# Fitting a nanobody to the helices of a UPF0237 protein

A lone tyrosine stands out on a helical patch of UPF0237 protein IV41_GL000457, from Limosilactobacillus. With a leucine, it offers an oily foothold among mostly polar residues. This patch is our target, and the binder is a nanobody.

Target sequence: MKAIVTTVGQDQVGIIAGVSQYLAQAHINILDVTQTIMAGYFTMMMAVEVPAGADFTQLATELTSLGHTLGVEINLRNEQLYRAMHQLEG

Starting nanobody: EVQLLESGGGLVQPGGSLRLSCAASGFTISDYMISWVRQAPGKGPEWVSGILGKVGAIYYAASVKGRFTISRDNSKNTLYLQMNSLRAEDTAVYYCARDSGDPDEDPFDPRGQGTLVTVSS

Predicted structure:
């Protein structure tokens, strides 16, 4: 299942490493990464592949807690739901 | 009914070791970020280390990395902190804390009563 992980917050050492460590241990493959600094804020978007049978709600909750630890905001969204909503605008 | 009980603190010489324990009840520790947080006299709380979720992703503050080892025993619902190469600046009350993962909640509440670690020659 494809998903989008967004990370936003003050630029700090170890943000990318901390997020990537969690994803690797959760067996979530990173498909693409876009990262920039916007107005002094670290911003990163990762396209990821979540394994079949993974608990999407639990992953989102765990990524929120990781954000607290790293000092950033981390969100997980289902890419298929996002694409479907955009295709239904008619 | 959520409870966290720290133990294992004491007086130790510089370079020594201690092992802290945190017994949790009222929730399953593998469902959350469970962290060690310490507070030295006259200072604010400092996050030390945490274990996150079912996968058990482990994180350390730079000040303790390489000297401290966090672990847990899910069958006993217990978190541990092995502290090696202790220094005077490690002197603090050590707490374990649960982060619920709710963006609107305090990530260090609830926490236990703490256990005192004193590193002194």
């Amino acid at each position: 299942m494809k998903a989008i992980v967004t990370t936003v917050g003050q630029d700090q050492v170890g943000i990318i490493a901390g997020v990537s460590q969690y994803l690797a241990q959760a067996h979530i493959n990173i498909l693409d990464v876009t990262q920039t600094i916007m107005a002094g804020y670290f911003t990163m978007m990762m396209a990821v592949e979540v394994p079949a049978g993974a608990d999407f709600t639990q992953l989102a909750t765990e990524l929120t807690s990781l954000g607290h630890t790293l000092g950033v905001e981390i969100n997980l969204r289902n890419e298929q739901l996002y694409r479907a909503m955009h295709q239904l605008e008619g | 009914e959520v409870q966290l009980l720290e133990s294992g603190g004491g007086l130790v010489q510089p370079g020594g070791s201690l092992r802290l324990s945190c017994a949790a009840s009222g929730f399953t520790i593998s469902d959350y970020m469970i962290s060690w947080v310490r507070q030295a006299p006259g200072k604010g709380p400092e996050w030390v280390s945490g274990i996150l979720g079912k996968v058990g992703a482990i994180y350390y503050a730079a000040s303790v990395k390489g000297r401290f080892t966090i672990s847990r025993d899910n069958s006993k619902n217990t978190l541990y902190l092995q502290m090696n190469s202790l220094r005077a600046e490690d002197t603090a009350v050590y707490y374990c804390a649960r982060d619920s993962g709710d963006p609107d909640e305090d990530p260090f509440d609830p926490r236990g009563q703490g256990t005192l670690v004193t590193v002194s020659s």

Every structure and effect here is a model's prediction, untested by experiment. Each candidate makes swaps in the current lead, the best design so far. Swaps always belong to the nanobody, and numbering runs sequentially along each chain, without an antibody scheme.

## CDR3 and its neighboring loops

What does G56L+G101Q do, given that Gly56 grazes the target's Gln25 and the Gly101 backbone hydrogen-bonds to its Ser65?

Prediction: The effect is strongly negative, and the starting design stays. The candidate has no reliable placement. Either glycine may supply room or flexibility that a larger residue takes away.

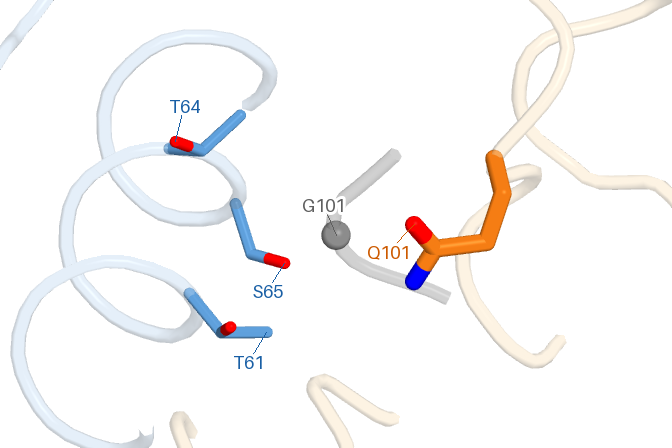
G101Q laid onto the earlier pose near target Thr61, Thr64 and Ser65, with the old side chain gray, the new one orange and target residues blue. The close-ups each come from a single predicted structure, whose polar contacts are dashed; the discussion ignores those that don't recur across predictions.

How does P103G+D106Y fare in CDR3, where Pro103 rests on target Thr64 and Asp106 has no lasting contact?

Prediction: It should bind better, and becomes the current lead. Gly103 only brushes target Thr64 and His68, and Tyr106 finds no steady partner, so contacts do not explain the gain.

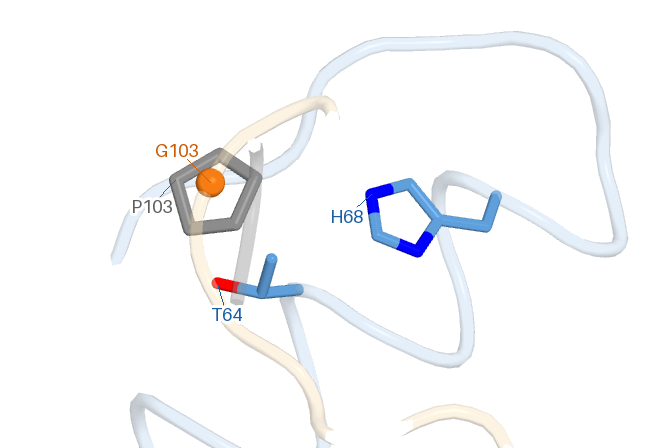
P103G beside target Thr64 and His68.

What about Y32G+K54R, when Tyr32 has no regular target partner and Lys54 bonds through its backbone to target Glu62?

Prediction: The effect is positive, and both swaps carry forward. Gly32 grazes target Ser65 and Arg54 keeps the backbone bond, while binder Asp31 loses its bond to target Gln58. The loops may settle more comfortably, but neither swap can be credited alone.

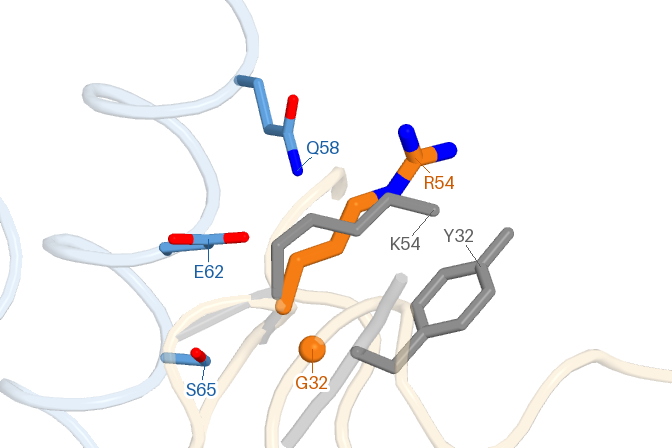
K54R and Y32G with target Gln58, Glu62 and Ser65.

What happens with D99N+G101Q? Asp99 lies against target Ser65 and His68, hydrogen-bonding to the histidine, while Gly101 now skims target Thr61, Thor64 and Ser65.

Prediction: Expected binding is far worse, with no convincing arrangement of the pair. Losing the charge beside the histidine could matter, as could crowding the helix with glutamine.

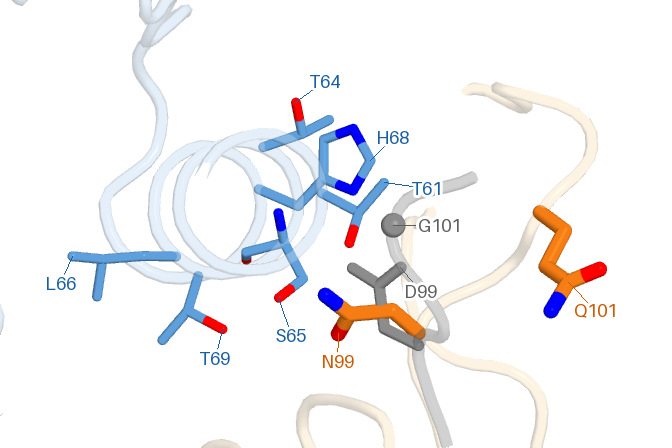
D99N+G101Q laid onto the earlier pose, with target residues including Thr64, Ser65 and His68.

How about I29L+G101S, which changes the noncontacting Ile29 in CDR1 and that same helix-skimming glycine?

Prediction: The effect is strongly negative. Neither new residue holds a contact. Binder Met33 leaves target Leu66 and gains a backbone bond to Ser65, while binder Arg54 and Ala57 engage target Gln58 and Tyr22, respectively. The interface seems to shift, and new contacts need not mean a better fit.

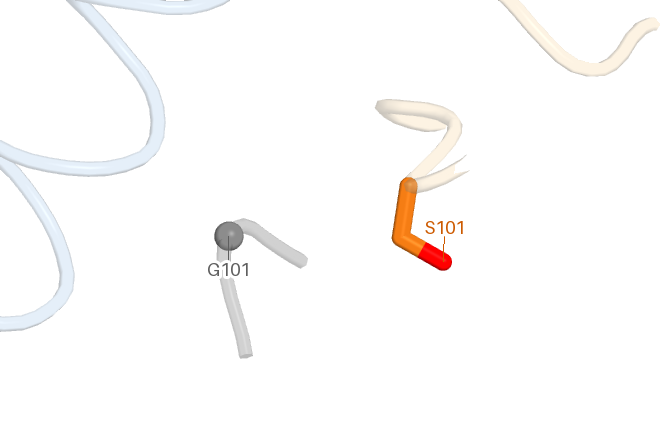
G101S, with the old binder laid onto the new pose and no target residue close enough to draw.

## Around the target's Tyr22, Leu66 and His68

What follows from L52I+Y106D? Leu52 in CDR2 nestles against target Tyr22, Glu62 and Leu66, and Tyr106 lightly meets target His68.

Prediction: This candidate should bind much worse. Ile52 keeps those partners and adds target Ser65, but Asp106 has none. Binder Met33 loses target Leu66, although Asp99 and Gly101 gain backbone bonds to target Ser65. Altered branching or the missing aromatic ring could be responsible.

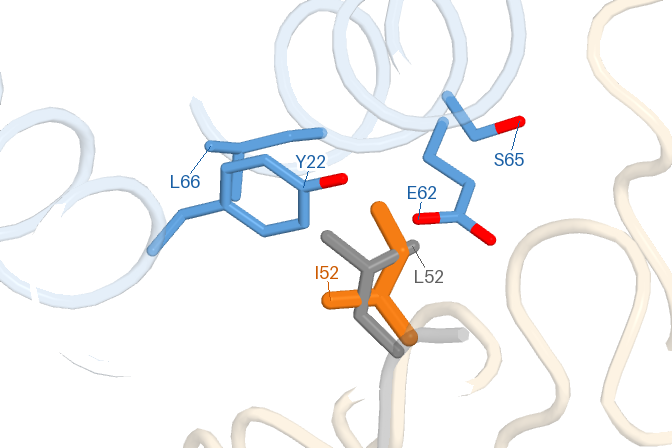
L52I among target Tyr22, Glu62, Ser65 and Leu66.

What do the rings of G56F+G101Y bring, replacing glycines that brush target Gln25 and the helix around target Ser65?

Prediction: A large negative effect. No dependable complex emerges, which again suggests limited room at one or both glycines.

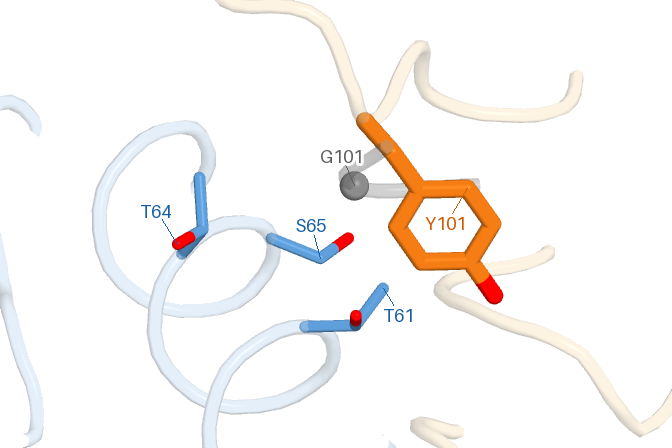
G101Y beside target Thr61, Thr64 and Ser65.

How does I58Y+D99Y compare, given Ile58's backbone bond to target Gln21 and Asp99's bond to target His68?

Prediction: Modelled binding falls sharply, and the nanobody's position is uncertain. A bulky tyrosine may be a poor substitute for the compact aspartate, though the ring at 58 could also interfere.

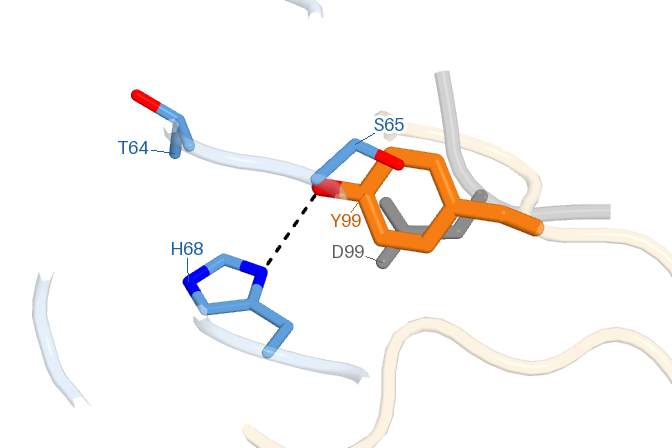
D99Y near target Thr64, Ser65 and His68.

What of M33S+I58T, where Met33 in CDR1 covers target Leu66 and Thr69, and Ile58 makes that bond to Gln21?

Prediction: The effect is strongly negative. Thr58 retains the backbone bond, but Ser33 merely grazes target Ser65. Binder Leu52 loses target Tyr22 and Glu62, even as Tyr59 gains contacts with target Tyr22 and Thr69. Serine is probably too short and polar to replace methionine's packing.

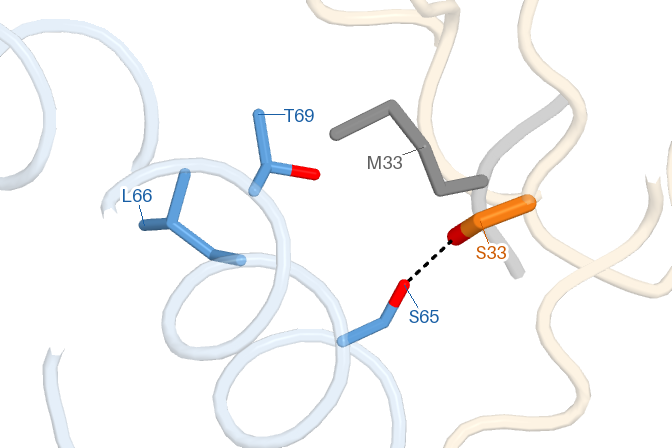
M33S with target Ser65, Leu66 and Thr69.

Where does S30P+Y59I take us? Ser30 brushes target Glu62, while Tyr59 lies against target Gly18, Gln21 and Leu66 and hydrogen-bonds to the Gly18 backbone.

Prediction: The candidate is expected to bind far worse, and cannot be placed reliably. Isoleucine lacks tyrosine's ring and hydroxyl, a plausible cost, and proline may also distort CDR1.

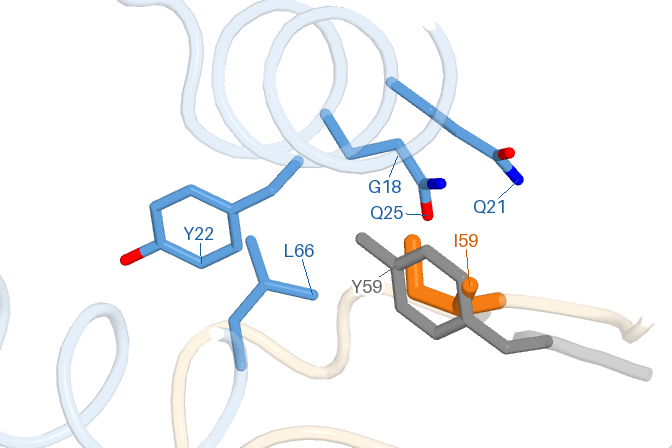
Y59I among target Gly18, Gln21, Tyr22, Gln25 and Leu66.

What does R54K+G101E change, with Arg54 backbone-bonded to target Glu62 and Gly101 skimming the same helix?

Prediction: The effect is heavily negative, leaving no trustworthy binding geometry. Lysine supported that backbone bond in the starting design, so suspicion leans toward glutamate at 101.

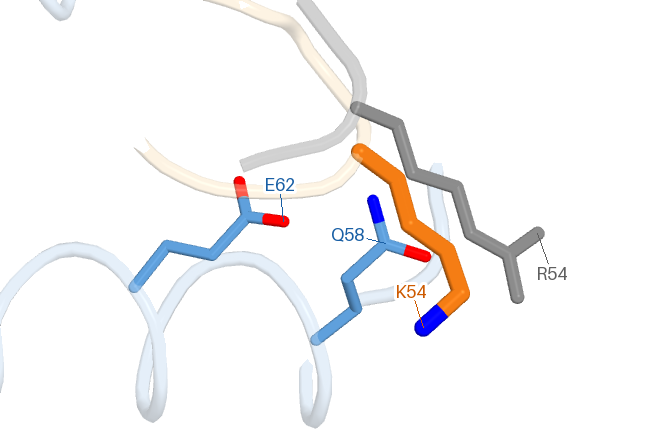
R54K near target Gln58 and Glu62.

And Y59N+D99G, which replaces the hydrogen-bond partners of target Gly18 and His68?

Prediction: Computed binding is much worse, with the complex left unresolved. Both side chains shrink, probably giving up packing and polar contacts in two places at once.

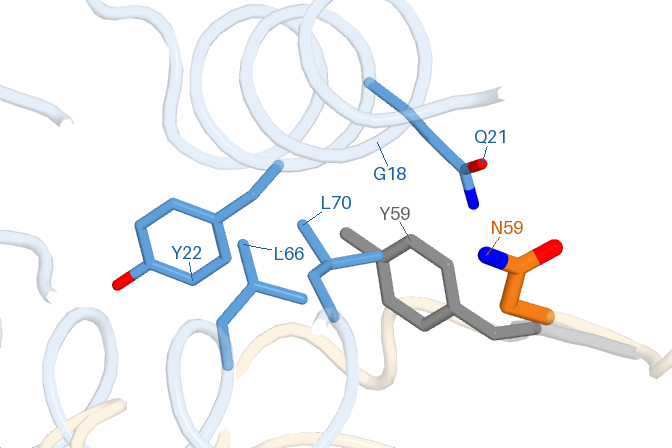
Y59N laid onto the earlier pose, with target Gly18, Gln21, Tyr22, Leu66 and Leu70.

How does I58L+D99H behave, altering the residues bonded to target Gln21 and His68?

Prediction: A strongly negative effect, without a credible docking arrangement. Leucine is a mild change, so the likelier cause is trading a negative charge for a second histidine beside the target's own.

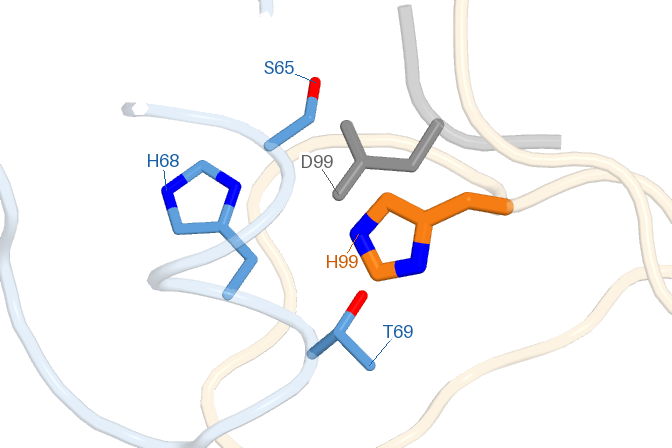
D99H beside target Ser65, His68 and Thr69.

## CDR1 and CDR2 near the target's Glu62

What comes of I29L+S30K, when Ile29 has no stable target contact and Ser30 just reaches target Glu62?

Prediction: The effect is positive, making this the current lead. Contacts hardly change: Leu29 has none, and Lys30 only brushes Glu62. Attraction between lysine and glutamate is one possible reason. Since I29L is tolerated here, G101S looks the likelier culprit in their earlier pairing.

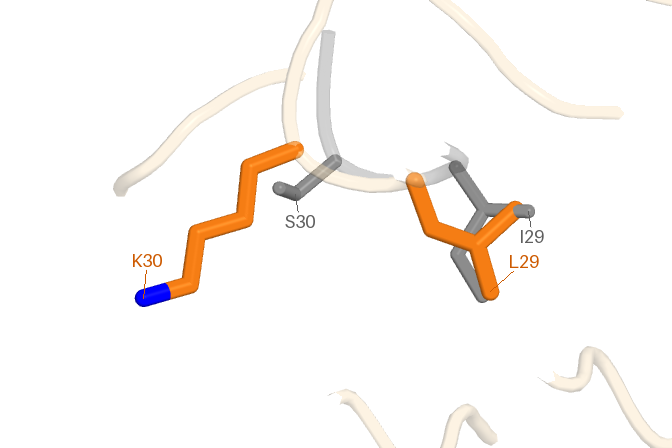
S30K and I29L, with no target residue near enough to draw.

What is the effect of L52D+A57S? Leu52 sits against target Tyr22, Glu62 and Leu66, and Ala57 grazes target Gln21, Tyr22 and Gln25.

Prediction: It should bind far worse, and no clear pose emerges. Aspartate would put a negative charge on an oily patch beside a glutamate, probably a double mismatch.

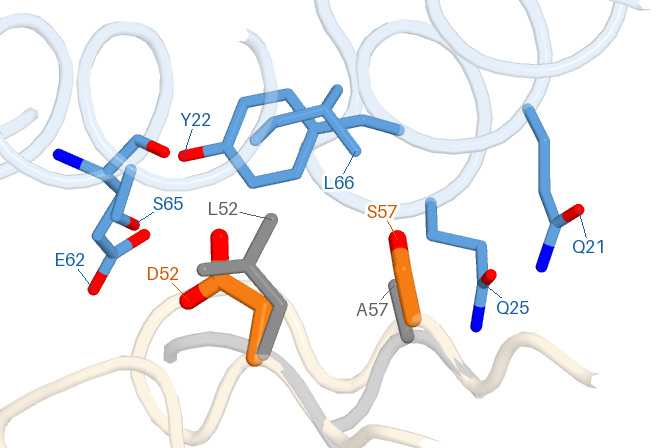
L52D+A57S laid onto the earlier pose, with target residues including Tyr22, Glu62 and Leu66.

How does G53N+G103L fare, with Gly53 lightly meeting target Glu62 and Gly103 now lacking a steady partner?

Prediction: The effect is strongly negative. Asn53 still grazes Glu62, Leu103 brushes target Thr64, and binder Arg54, Ala57 and Asp99 gain contacts. These do not explain the drop, though losing a glycine might strain either loop.

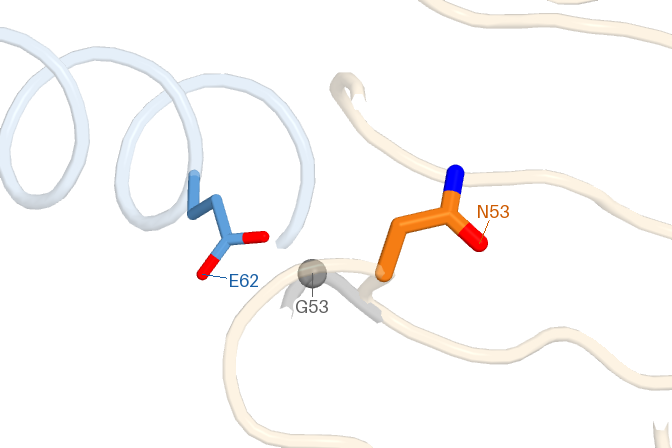
G53N beside target Glu62.

What about G53R+D104I, changing that glycine by target Glu62 along with the noncontacting Asp104?

Prediction: Expected binding is much worse. Arg53 and Val55 form backbone bonds to target Glu62, and Ile104 stays unengaged. Again contacts offer no explanation, but position 53 may need a backbone shape that suits glycine.

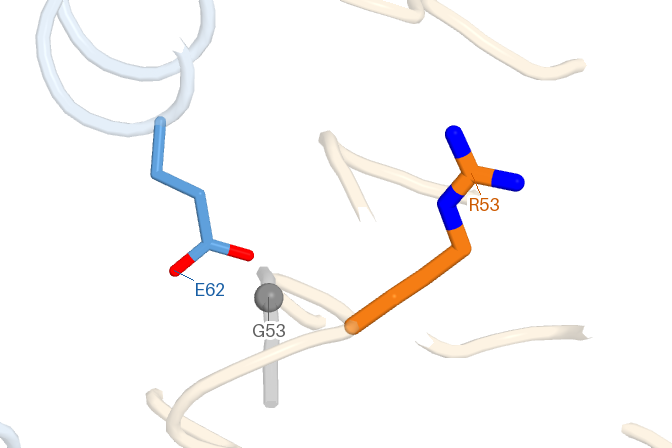
G53R beside target Glu62.

## What this target wants

The best design carries I29L+S30K+Y32G+K54R+P103G+D106Y. It is predicted to bind far better than the start, with moderate confidence in its interface.

Final nanobody: EVQLLESGGGLVQPGGSLRLSCAASGFTLKDGMISWVRQAPGKGPEWVSGILGRVGAIYYAASVKGRFTISRDNSKNTLYLQMNSLRAEDTAVYYCARDSGDGDEYPFDPRGQGTLVTVSS

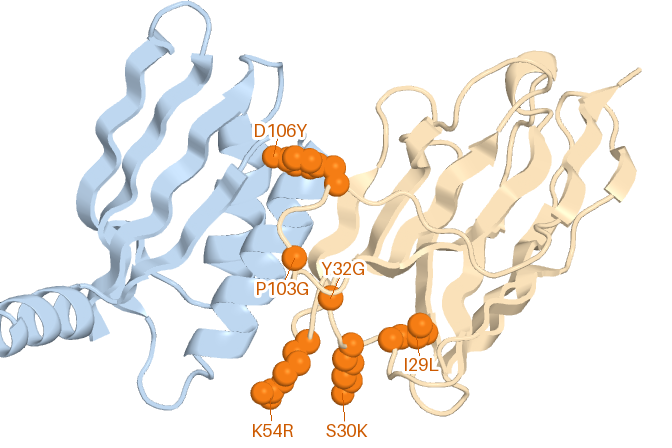
The final complex, with the target pale blue, the binder pale orange and side chains that differ from the start as orange spheres.

Swaps always came in pairs, so lessons about single positions are inferences. The predictions favor keeping the binder's hydrophobic center: Met33 on target Leu66 and Thr69, Leu52 on target Tyr22 and Leu66, and Tyr59 offering both a ring and a hydrogen bond at target Gly18. Binder Trp47 and Val55 add packing but were never varied, while Arg54 and Ile58 supply backbone bonds to target Glu62 and Gln21.

At target His68, the predictions favor the binder's short, acidic Asp99, joined in the final model by Tyr106, Pro107 and the backbone of Glu105. They argue against enlarging binder Gly53, Gly56 or Gly101, and against putting small polar or charged residues in the hydrophobic center. The favored binder keeps those central side chains and varies the loop positions around them.